The target in these notes is 2-oxo-4-hydroxy-4-carboxy-5-ureidoimidazoline decarboxylase from Rhodobacterales, an enzyme of the urate breakdown pathway; the chain used here may be only one domain of it. The binder is a minibinder of 65 residues. Every structure and every binding outcome below is computed; nothing here has been measured at the bench.

Target sequence: MTTVSALEKLNKADAAEAAQILLPMIERAPLVAKRVAALRPFASAHMLAQAVQDQIYALTTEAKLDLFRAHPELAPSAPLEMTEASQVEQGRLGLVEPDAALRQRFYDLNTTYQARFGFPFILALHRMPDVQEVLTTFEARLKQPPEAEIAQACAEIASVSAARIAKAFGTGDPA

Starting design: MIREELKERIKELKEILAKKSGKDARELKLAIEFVQEFADDEDTTEKSAESVLKLIEEVKKEFGQ

Co-folded model of the target and the binder:
């Protein structure tokens, strides 16, 4: 498998072009994309994904909260306002047009979560086998202290980015 | 100077943003944040500034009249 050409393209690009290549890898995070681009060249997709994680964790608390608030909630009322990638991810789990009972359940959970933490619930959906696991995870996360939840949200965003990077730049390294 | 041109083109994007709402406003705001990072960075090379100017023109075409 020869995915080295995508990584070589990133590594040889100027800073603005490299950052543009990374924008879709990192959901709604132009600052992170710019900072990661500045760290090129990357030896592998794995090292690129690690750099993304490091830059997300290095954000100030204020910048982390801004990043979280840019993300859509699960089962949103206006699903077409999400990015196409987010619509695909939630669509696999039936969260774009859920039935009325499921919609109400997510509405209650999202409302409670937002009231407690001040940002939407963020979960790496690619690892979720079904909606029931999402609900179980959501309920457990509601009980976490705020600082732990901020760290968890960062980890979830980094996990989504790592999966996208593996797909776009993959070298045979599993996620 | 290319950095002054960047500042002027970004001002034009902000004027377009003022007329947008919903998804279009959110997407345009992110594009503006991206180009602003390069305009504010004194280490931005001339080649990167040219790339950003091209991106601004594409964004104006997408969100403008």
């Amino acid at each position: 498998m020869t995915t080295v050409s995508a990584l070589e393209k990133l590594n040889k690009a100027d800073a603005a072009e490299a950052a543009q290549i990374l924008l879709p890898m990192i959901e709604r995070a132009p600052l992170v994309a710019k900072r990661v681009a500045a760290l090129r060249p990357f030896a592998s997709a794995h090292m690129l994904a690690q750099a993304v994680q490091d830059q997300i964790y290095a954000l100030t608390t204020e910048a982390k909260l801004d990043l979280f608030r840019a993300h859509p909630e699960l089962a949103p009322s206006a699903p077409l306002e999400m990015t196409e990638a987010s619509q695909v991810e939630q669509g696999r789990l039936g969260l774009v047009e859920p039935d009325a009972a499921l919609r109400q359940r997510f509405y209650d959970l999202n409302t409670t979560y937002q009231a407690r933490f001040g940002f939407p619930f963020i979960l790496a959906l690619h690892r979720m086998p079904d909606v029931q696991e999402v609900l179980t995870t959501f309920e457990a996360r509601l009980k976490q202290p705020p600082e732990a939840e901020i760290a968890q949200a960062c980890a979830e965003i980094a996990s989504v980015s790592a999966a996208r990077i593996a797909k776009a730049f993959g070298t045979g390294d599993p996620a | 100077m290319i950095r002054e041109e960047l500042k002027e083109r970004i001002k034009e994007l902000k004027e377009i943003l003022a007329k947008k709402s919903g998804k279009d406003a959110r997407e345009l705001k992110l594009a503006i944040e991206f180009v602003q990072e390069f305009a504010d960075d004194e280490d931005t090379t001339e080649k990167s500034a040219e790339s950003v100017l091209k991106l601004i023109e594409e964004v104006k075409k997408e969100f403008g009249q």

The site on the target is built mostly from helices. One part is small and greasy: A15, A16, A19, L23, P30 and L31, with Q20 among them and K34 at the edge. Another part is charged: R28 sits in a loop, and E81 lies at the end of a helix, beside L80, M82 and T83. D14 marks the far side.

In the starting design, helix 2 of the binder does most of the work. Its F34 and F38 cover the greasy patch, L30 lies on R28 and P30, E27 pairs with R28, and K23 and R26 reach E81. In the loop that follows, D41 pairs with K34. Helix 3 adds K47 and S48 near D14 and L55 against Q20. This is the first running best. As each mutation comes up, try to guess its result before reading on.

The first design carries I56V, on helix 3. I56 has no steady contact with the target. Entry for I56V: relative to the running best, predicted binding deteriorates. V56 touches nothing either, but the salt bridge from E27 to R28 and the packing of L55 on Q20 both disappear from the model. Perhaps the smaller side chain disturbs how the helices sit together, though the contacts alone don't settle it. The starting design stays.

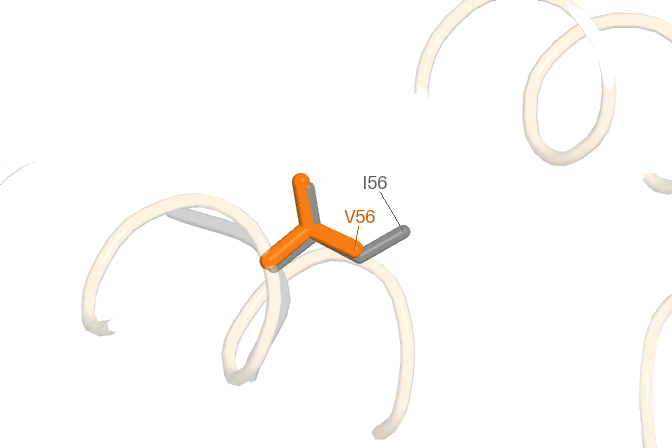
I56V in close-up, old side chain gray and new one orange, with no target residue (these would be blue) close enough to be drawn. Only one of the repeated predictions is pictured each time, with dashes for its possible hydrogen bonds; only those that persist from model to model count as bonds in the text.

Next is K23M, on helix 2, where K23 lies against E81 of the target. Basically, K23M pushes predicted binding downward. M23 makes only slight contact with L80. A likely reason is charge: lysine suits acidic E81, and methionine has no charge to offer. K23 is kept.

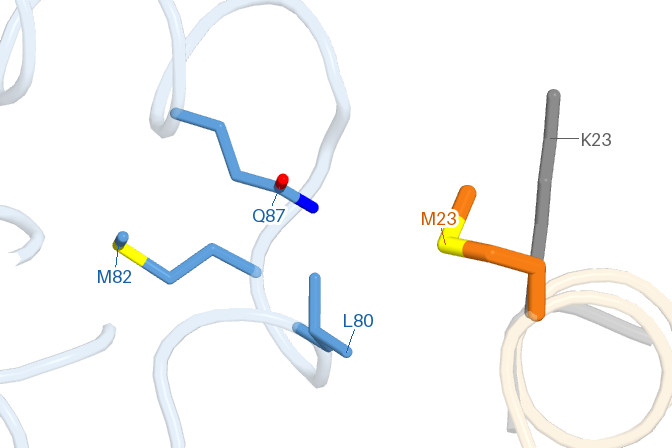
K23M, with the old binder laid onto the new pose, near target residues L80, M82 and Q87.

The next design has L30K, in the middle of helix 2, where L30 packs on R28 and P30. L30K, when placed in the running best, shifts predicted binding unfavorably, and by a large margin. The model no longer places the binder with any confidence, so there are no new contacts to read. A plausible cause is a positive charge set down beside R28, which is also positive. L30 remains.

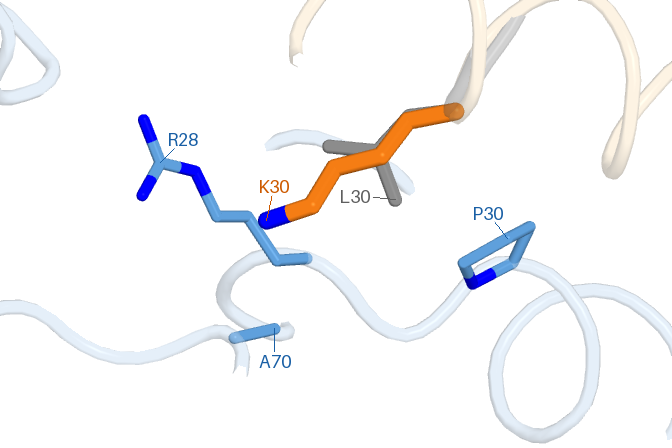
L30K, laid onto the earlier design's pose, near target residues R28, P30 and A70.

Now two mutations arrive together, F38Y and S51Y. F38 on helix 2 packs on A15, A16, A19 and K34; S51 on helix 3 only brushes D14, A16, E17 and Q20. Entry for F38Y with S51Y: relative to the running best, predicted binding deteriorates badly, and the pose becomes unreliable. The pair may bring too much bulk or polarity to a surface of small alanines, but nothing here separates one mutation from the other. Neither is carried forward.

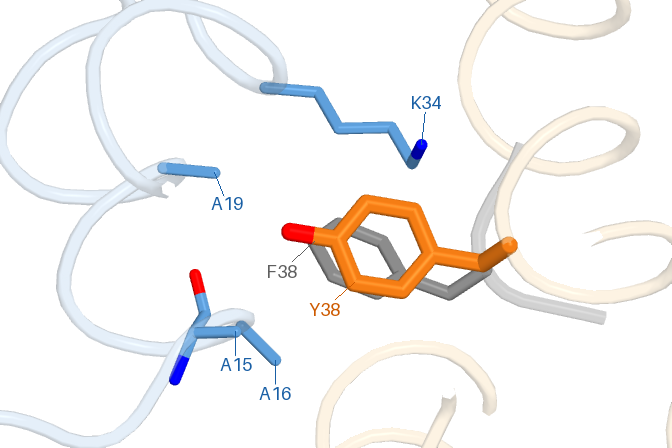
F38Y in close-up, near target residues A15, A16, A19 and K34.

E27Q changes one residue on helix 2, where E27 forms a salt bridge with R28. Basically, E27Q pushes predicted binding sharply downward. Q27 has only a glancing contact with R28. Glutamine is nearly the same size as glutamate but neutral, so the missing negative charge is the probable reason. E27 stays in the running best.

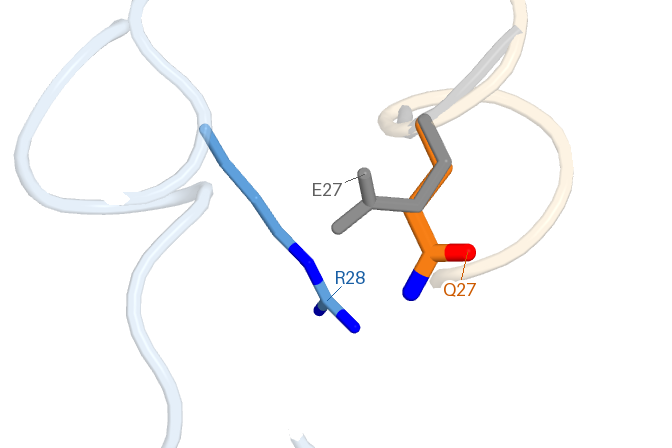
E27Q, with the old binder laid onto the new pose, near target residue R28.

Another pair follows, F34L and F38V. F34 packs on A19, Q20, L23 and P30, and F38 on A15, A16, A19 and K34. F34L and F38V, when placed together in the running best, shift predicted binding unfavorably by a wide margin. No trustworthy placement of the binder survives. Both replacements are smaller and lack a ring, so lost greasy surface is a fair inference, though the blame can't be divided between them. Both phenylalanines are retained.

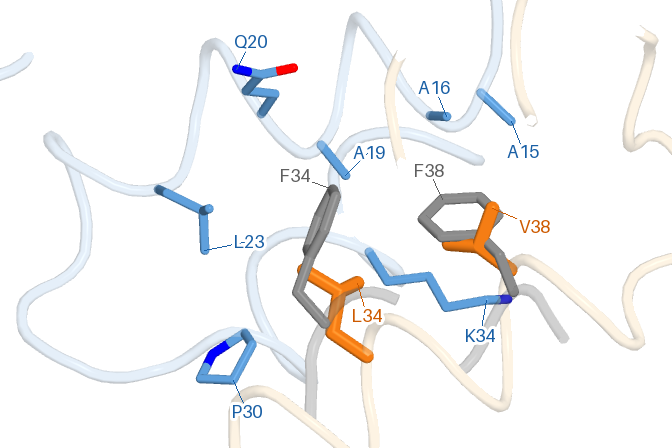
F34L and F38V in close-up, near target residues A15, A16, A19, Q20, L23, P30 and K34.

Back to position 30, this time with L30E; recall that L30 covers R28 and P30. Entry for L30E: relative to the running best, predicted binding deteriorates. E30 does pair with R28, but E27 loses its own salt bridge there and the packing on P30 goes. It seems that a second acid merely takes over a partner already in use, at the cost of greasy contact. L30 holds its place.

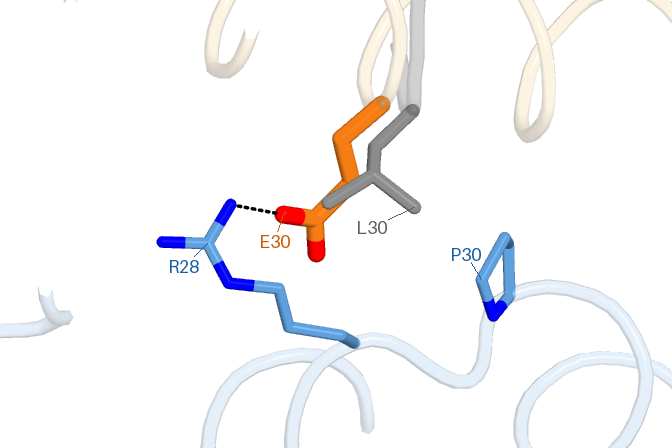
L30E in close-up, near target residues R28 and P30.

The same position takes an aromatic residue in L30Y. Basically, L30Y pushes predicted binding upward. Y30 packs on the same two residues, R28 and P30, as leucine did. The flat, larger ring probably covers them better, without adding a charge next to R28. This design becomes the new running best, so Y30 is now the residue to beat.

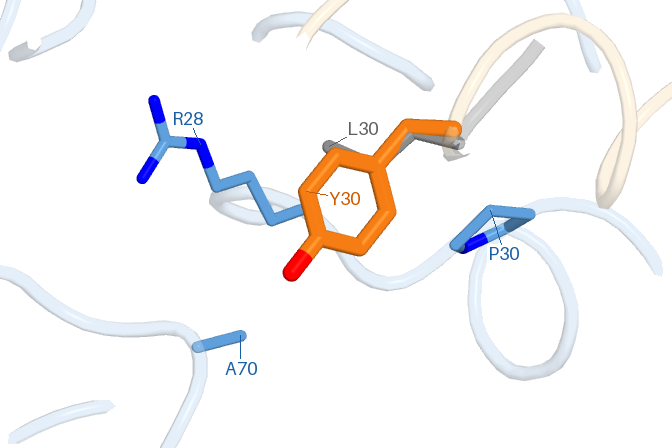
L30Y in close-up, near target residues R28, P30 and A70.

Next come F34V and E58Q together. F34 packs on A19, Q20, L23 and P30, while E58 on helix 3 makes only light contact with Q20. F34V with E58Q, when placed in the running best, shifts predicted binding unfavorably and strongly. Again the model finds no dependable pose. Valine is much smaller than phenylalanine, which would leave the greasy patch poorly filled, but this design alone can't clear E58Q. The running best is unchanged.

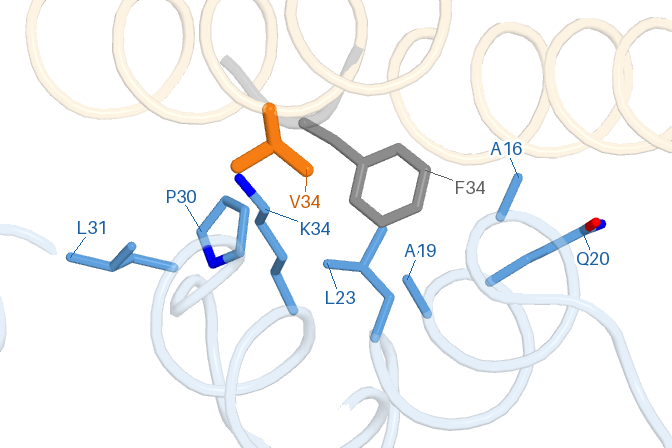
F34V in close-up, near target residues A16, A19, Q20, L23, P30, L31 and K34.

T45S sits in the loop before helix 3, where T45 has no steady contact with the target. Entry for T45S: relative to the running best, predicted binding persists essentially unchanged. S45 has no steady contact either. The two residues are small and polar, and the site is away from the interface, so little change is reasonable. T45 stays.

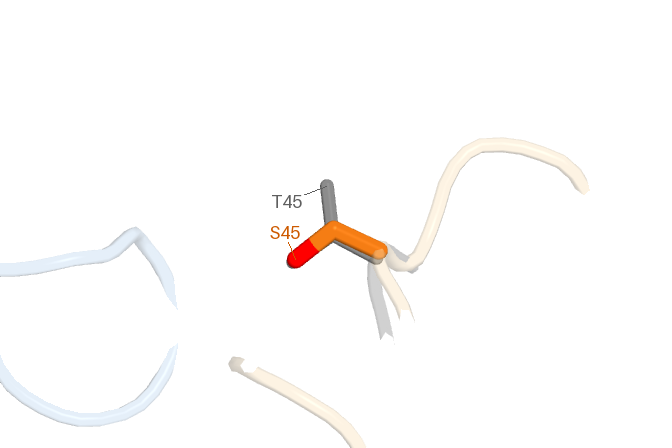
T45S in close-up, with no target residue close enough to be drawn.

The next design combines E27D and L55Y. E27 pairs with R28, and L55 on helix 3 packs on Q20. Basically, E27D with L55Y pushes predicted binding upward. Y55 now covers both Q20 and L23, while D27 sits more loosely by R28 in this model. Elsewhere, R26 gains an H-bond to the backbone of E81, and E58 gains one to Q20. The wider reach of the tyrosine ring may help, but the two mutations are never tested apart. Both go into the new running best.

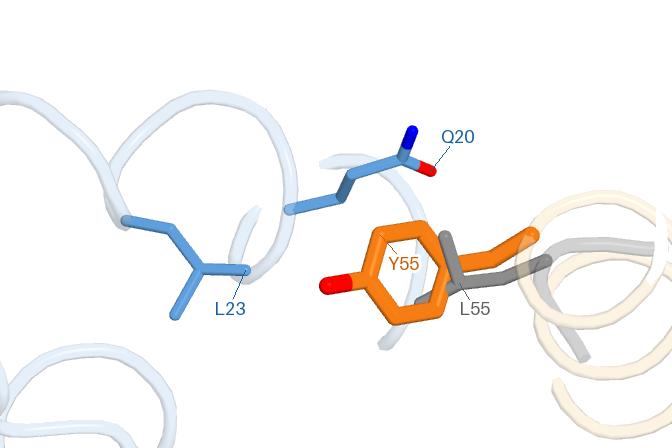
L55Y in close-up, near target residues Q20 and L23.

Y30W asks whether a still larger ring suits position 30, where Y30 packs on R28 and P30. Y30W, when placed in the running best, shifts predicted binding unfavorably. W30 keeps both contacts and adds A70, so the contact list doesn't explain the loss; perhaps the extra bulk fits poorly. Y30 is kept.

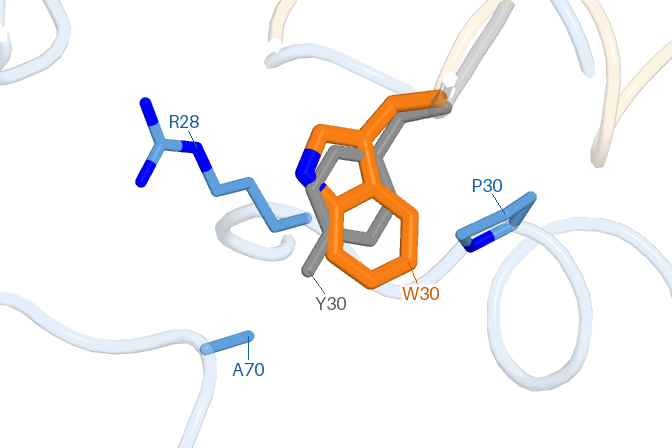
Y30W in close-up, near target residues R28, P30 and A70.

R26I is on helix 2. R26 has mixed company: it pairs with E81 and H-bonds to its backbone, yet it also lies close to R28, which carries the same charge. Entry for R26I: relative to the running best, predicted binding improves. I26 still packs on R28 and E81, and K23 now also reaches T83. Removing a positive charge from beside R28 may be worth more than the salt bridge given up. I26 is carried forward.

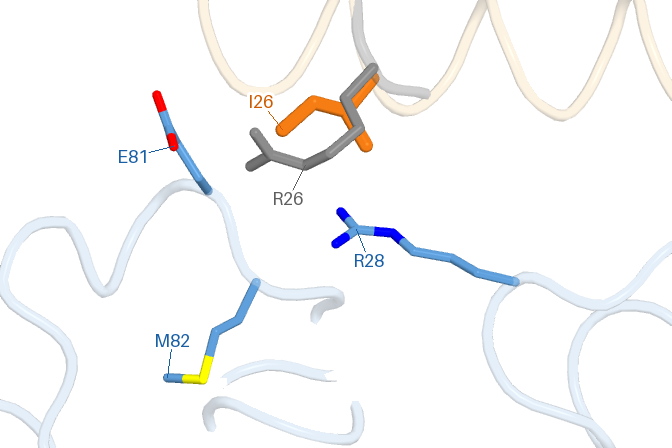
R26I in close-up, near target residues R28, E81 and M82.

E42P falls in the loop after helix 2, and E42 has no steady contact with the target. Basically, E42P pushes predicted binding nowhere. P42 touches nothing steadily either, and the loop apparently tolerates a proline. E42 stays.

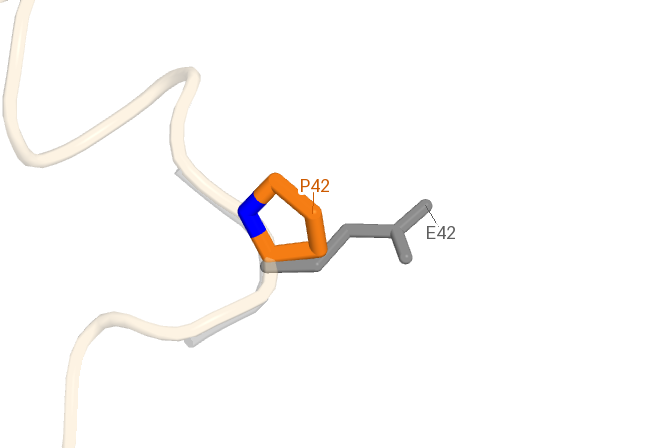
E42P in close-up, with no target residue close enough to be drawn.

Y30W returns, now with I26 beside it. Y30 still packs on R28 and P30. Y30W, when placed in this running best, again shifts predicted binding unfavorably. W30 again adds A70, but this time K23 loses T83, I26 loses R28, and D27 loses its salt bridge with R28. The larger ring may be crowding its neighbors. Y30 remains.

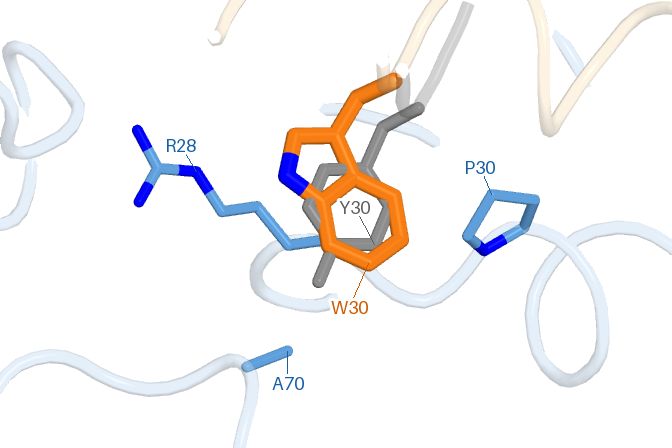
Y30W in close-up, in the design that carries I26, near target residues R28, P30 and A70.

E58Q now comes alone. E58, on helix 3, H-bonds to Q20. Entry for E58Q: relative to the running best, predicted binding persists about unchanged. Q58 makes the same H-bond, so the negative charge seems to matter little here. This also points to F34V as the likelier culprit in the earlier pair, although the background differs. E58 is kept.

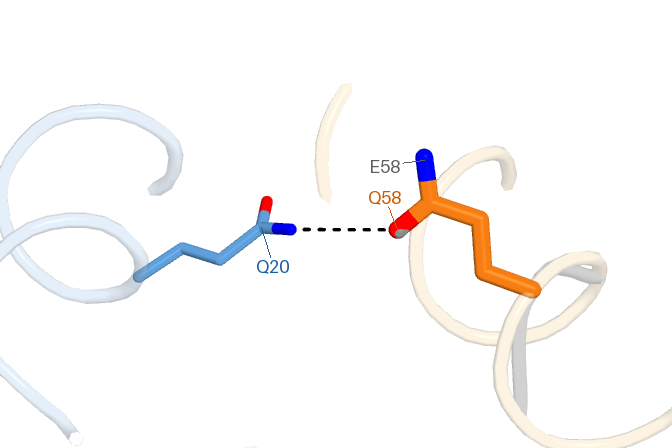
E58Q in close-up, near target residue Q20.

I10V is on helix 1, where I10 has no steady contact with the target. Basically, I10V leaves predicted binding about where it was. V10 is also out of contact, and the change in size is small. I10 stays.

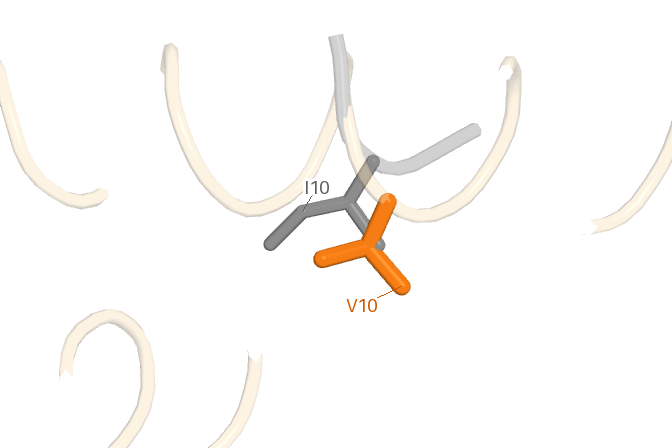
I10V in close-up, with no target residue close enough to be drawn.

K23F revisits the top of the site, where K23 now packs on L80, E81, M82 and T83. K23F, when placed in the running best, shifts predicted binding unfavorably. F23 keeps L80 and E81 but loses M82 and T83; E37 gains a salt bridge with K34 and gives up its packing on L31. As with methionine, the loss of positive charge beside E81 is the probable reason. K23 is retained.

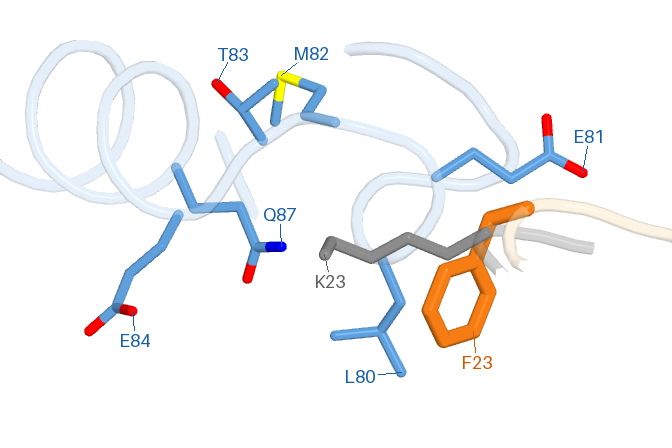
K23F in close-up, near target residues L80, E81, M82, T83, E84 and Q87.

The overall best is therefore the design with R26I, E27D, L30Y and L55Y, predicted to bind far better than the starting design.

Final design: MIREELKERIKELKEILAKKSGKDAIDLKYAIEFVQEFADDEDTTEKSAESVLKYIEEVKKEFGQ

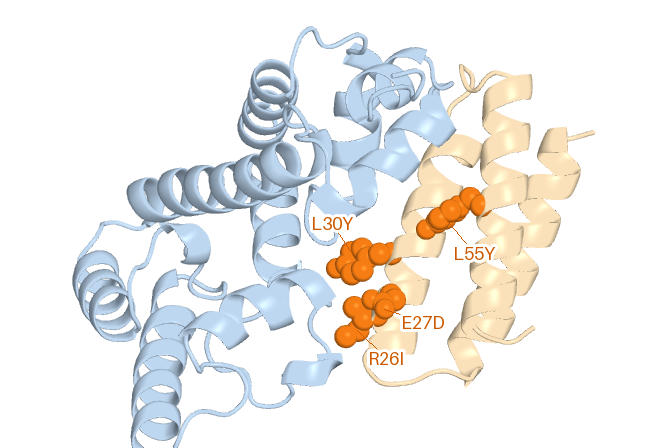
The whole final complex, target pale blue and binder pale orange, with the side chains that differ from the start as orange spheres.

What does this target want from a binder? The predictions favor a helix whose middle is greasy and aromatic. Phenylalanine at 34 and 38 fills the patch from A15 to P30, and every design that alters either one fares far worse, though always with a second mutation present. Position 30, over R28 and P30, favors tyrosine: leucine is weaker, tryptophan is too much, and charge of either sign does harm.

Around that core, charge has to match. Position 23 favors lysine near E81, and position 27 needs an acid facing R28; aspartate is acceptable there, at least alongside Y55. Position 26 favors isoleucine over an arginine that crowds R28. On helix 3, tyrosine at 55 looks useful over Q20 and L23, with the same doubt about its partner, and position 58 accepts glutamate or glutamine. D41 against K34, and K47 and S48 near D14, also belong to the predicted interface, but they are never varied, so their worth is untested.

Avoid positive charge next to R28, neutral residues in place of the acid at 27, and shrinking the phenylalanines. Don't assume that a residue out of contact is free to change, either: T45S, E42P and I10V cost almost nothing, but I56V does.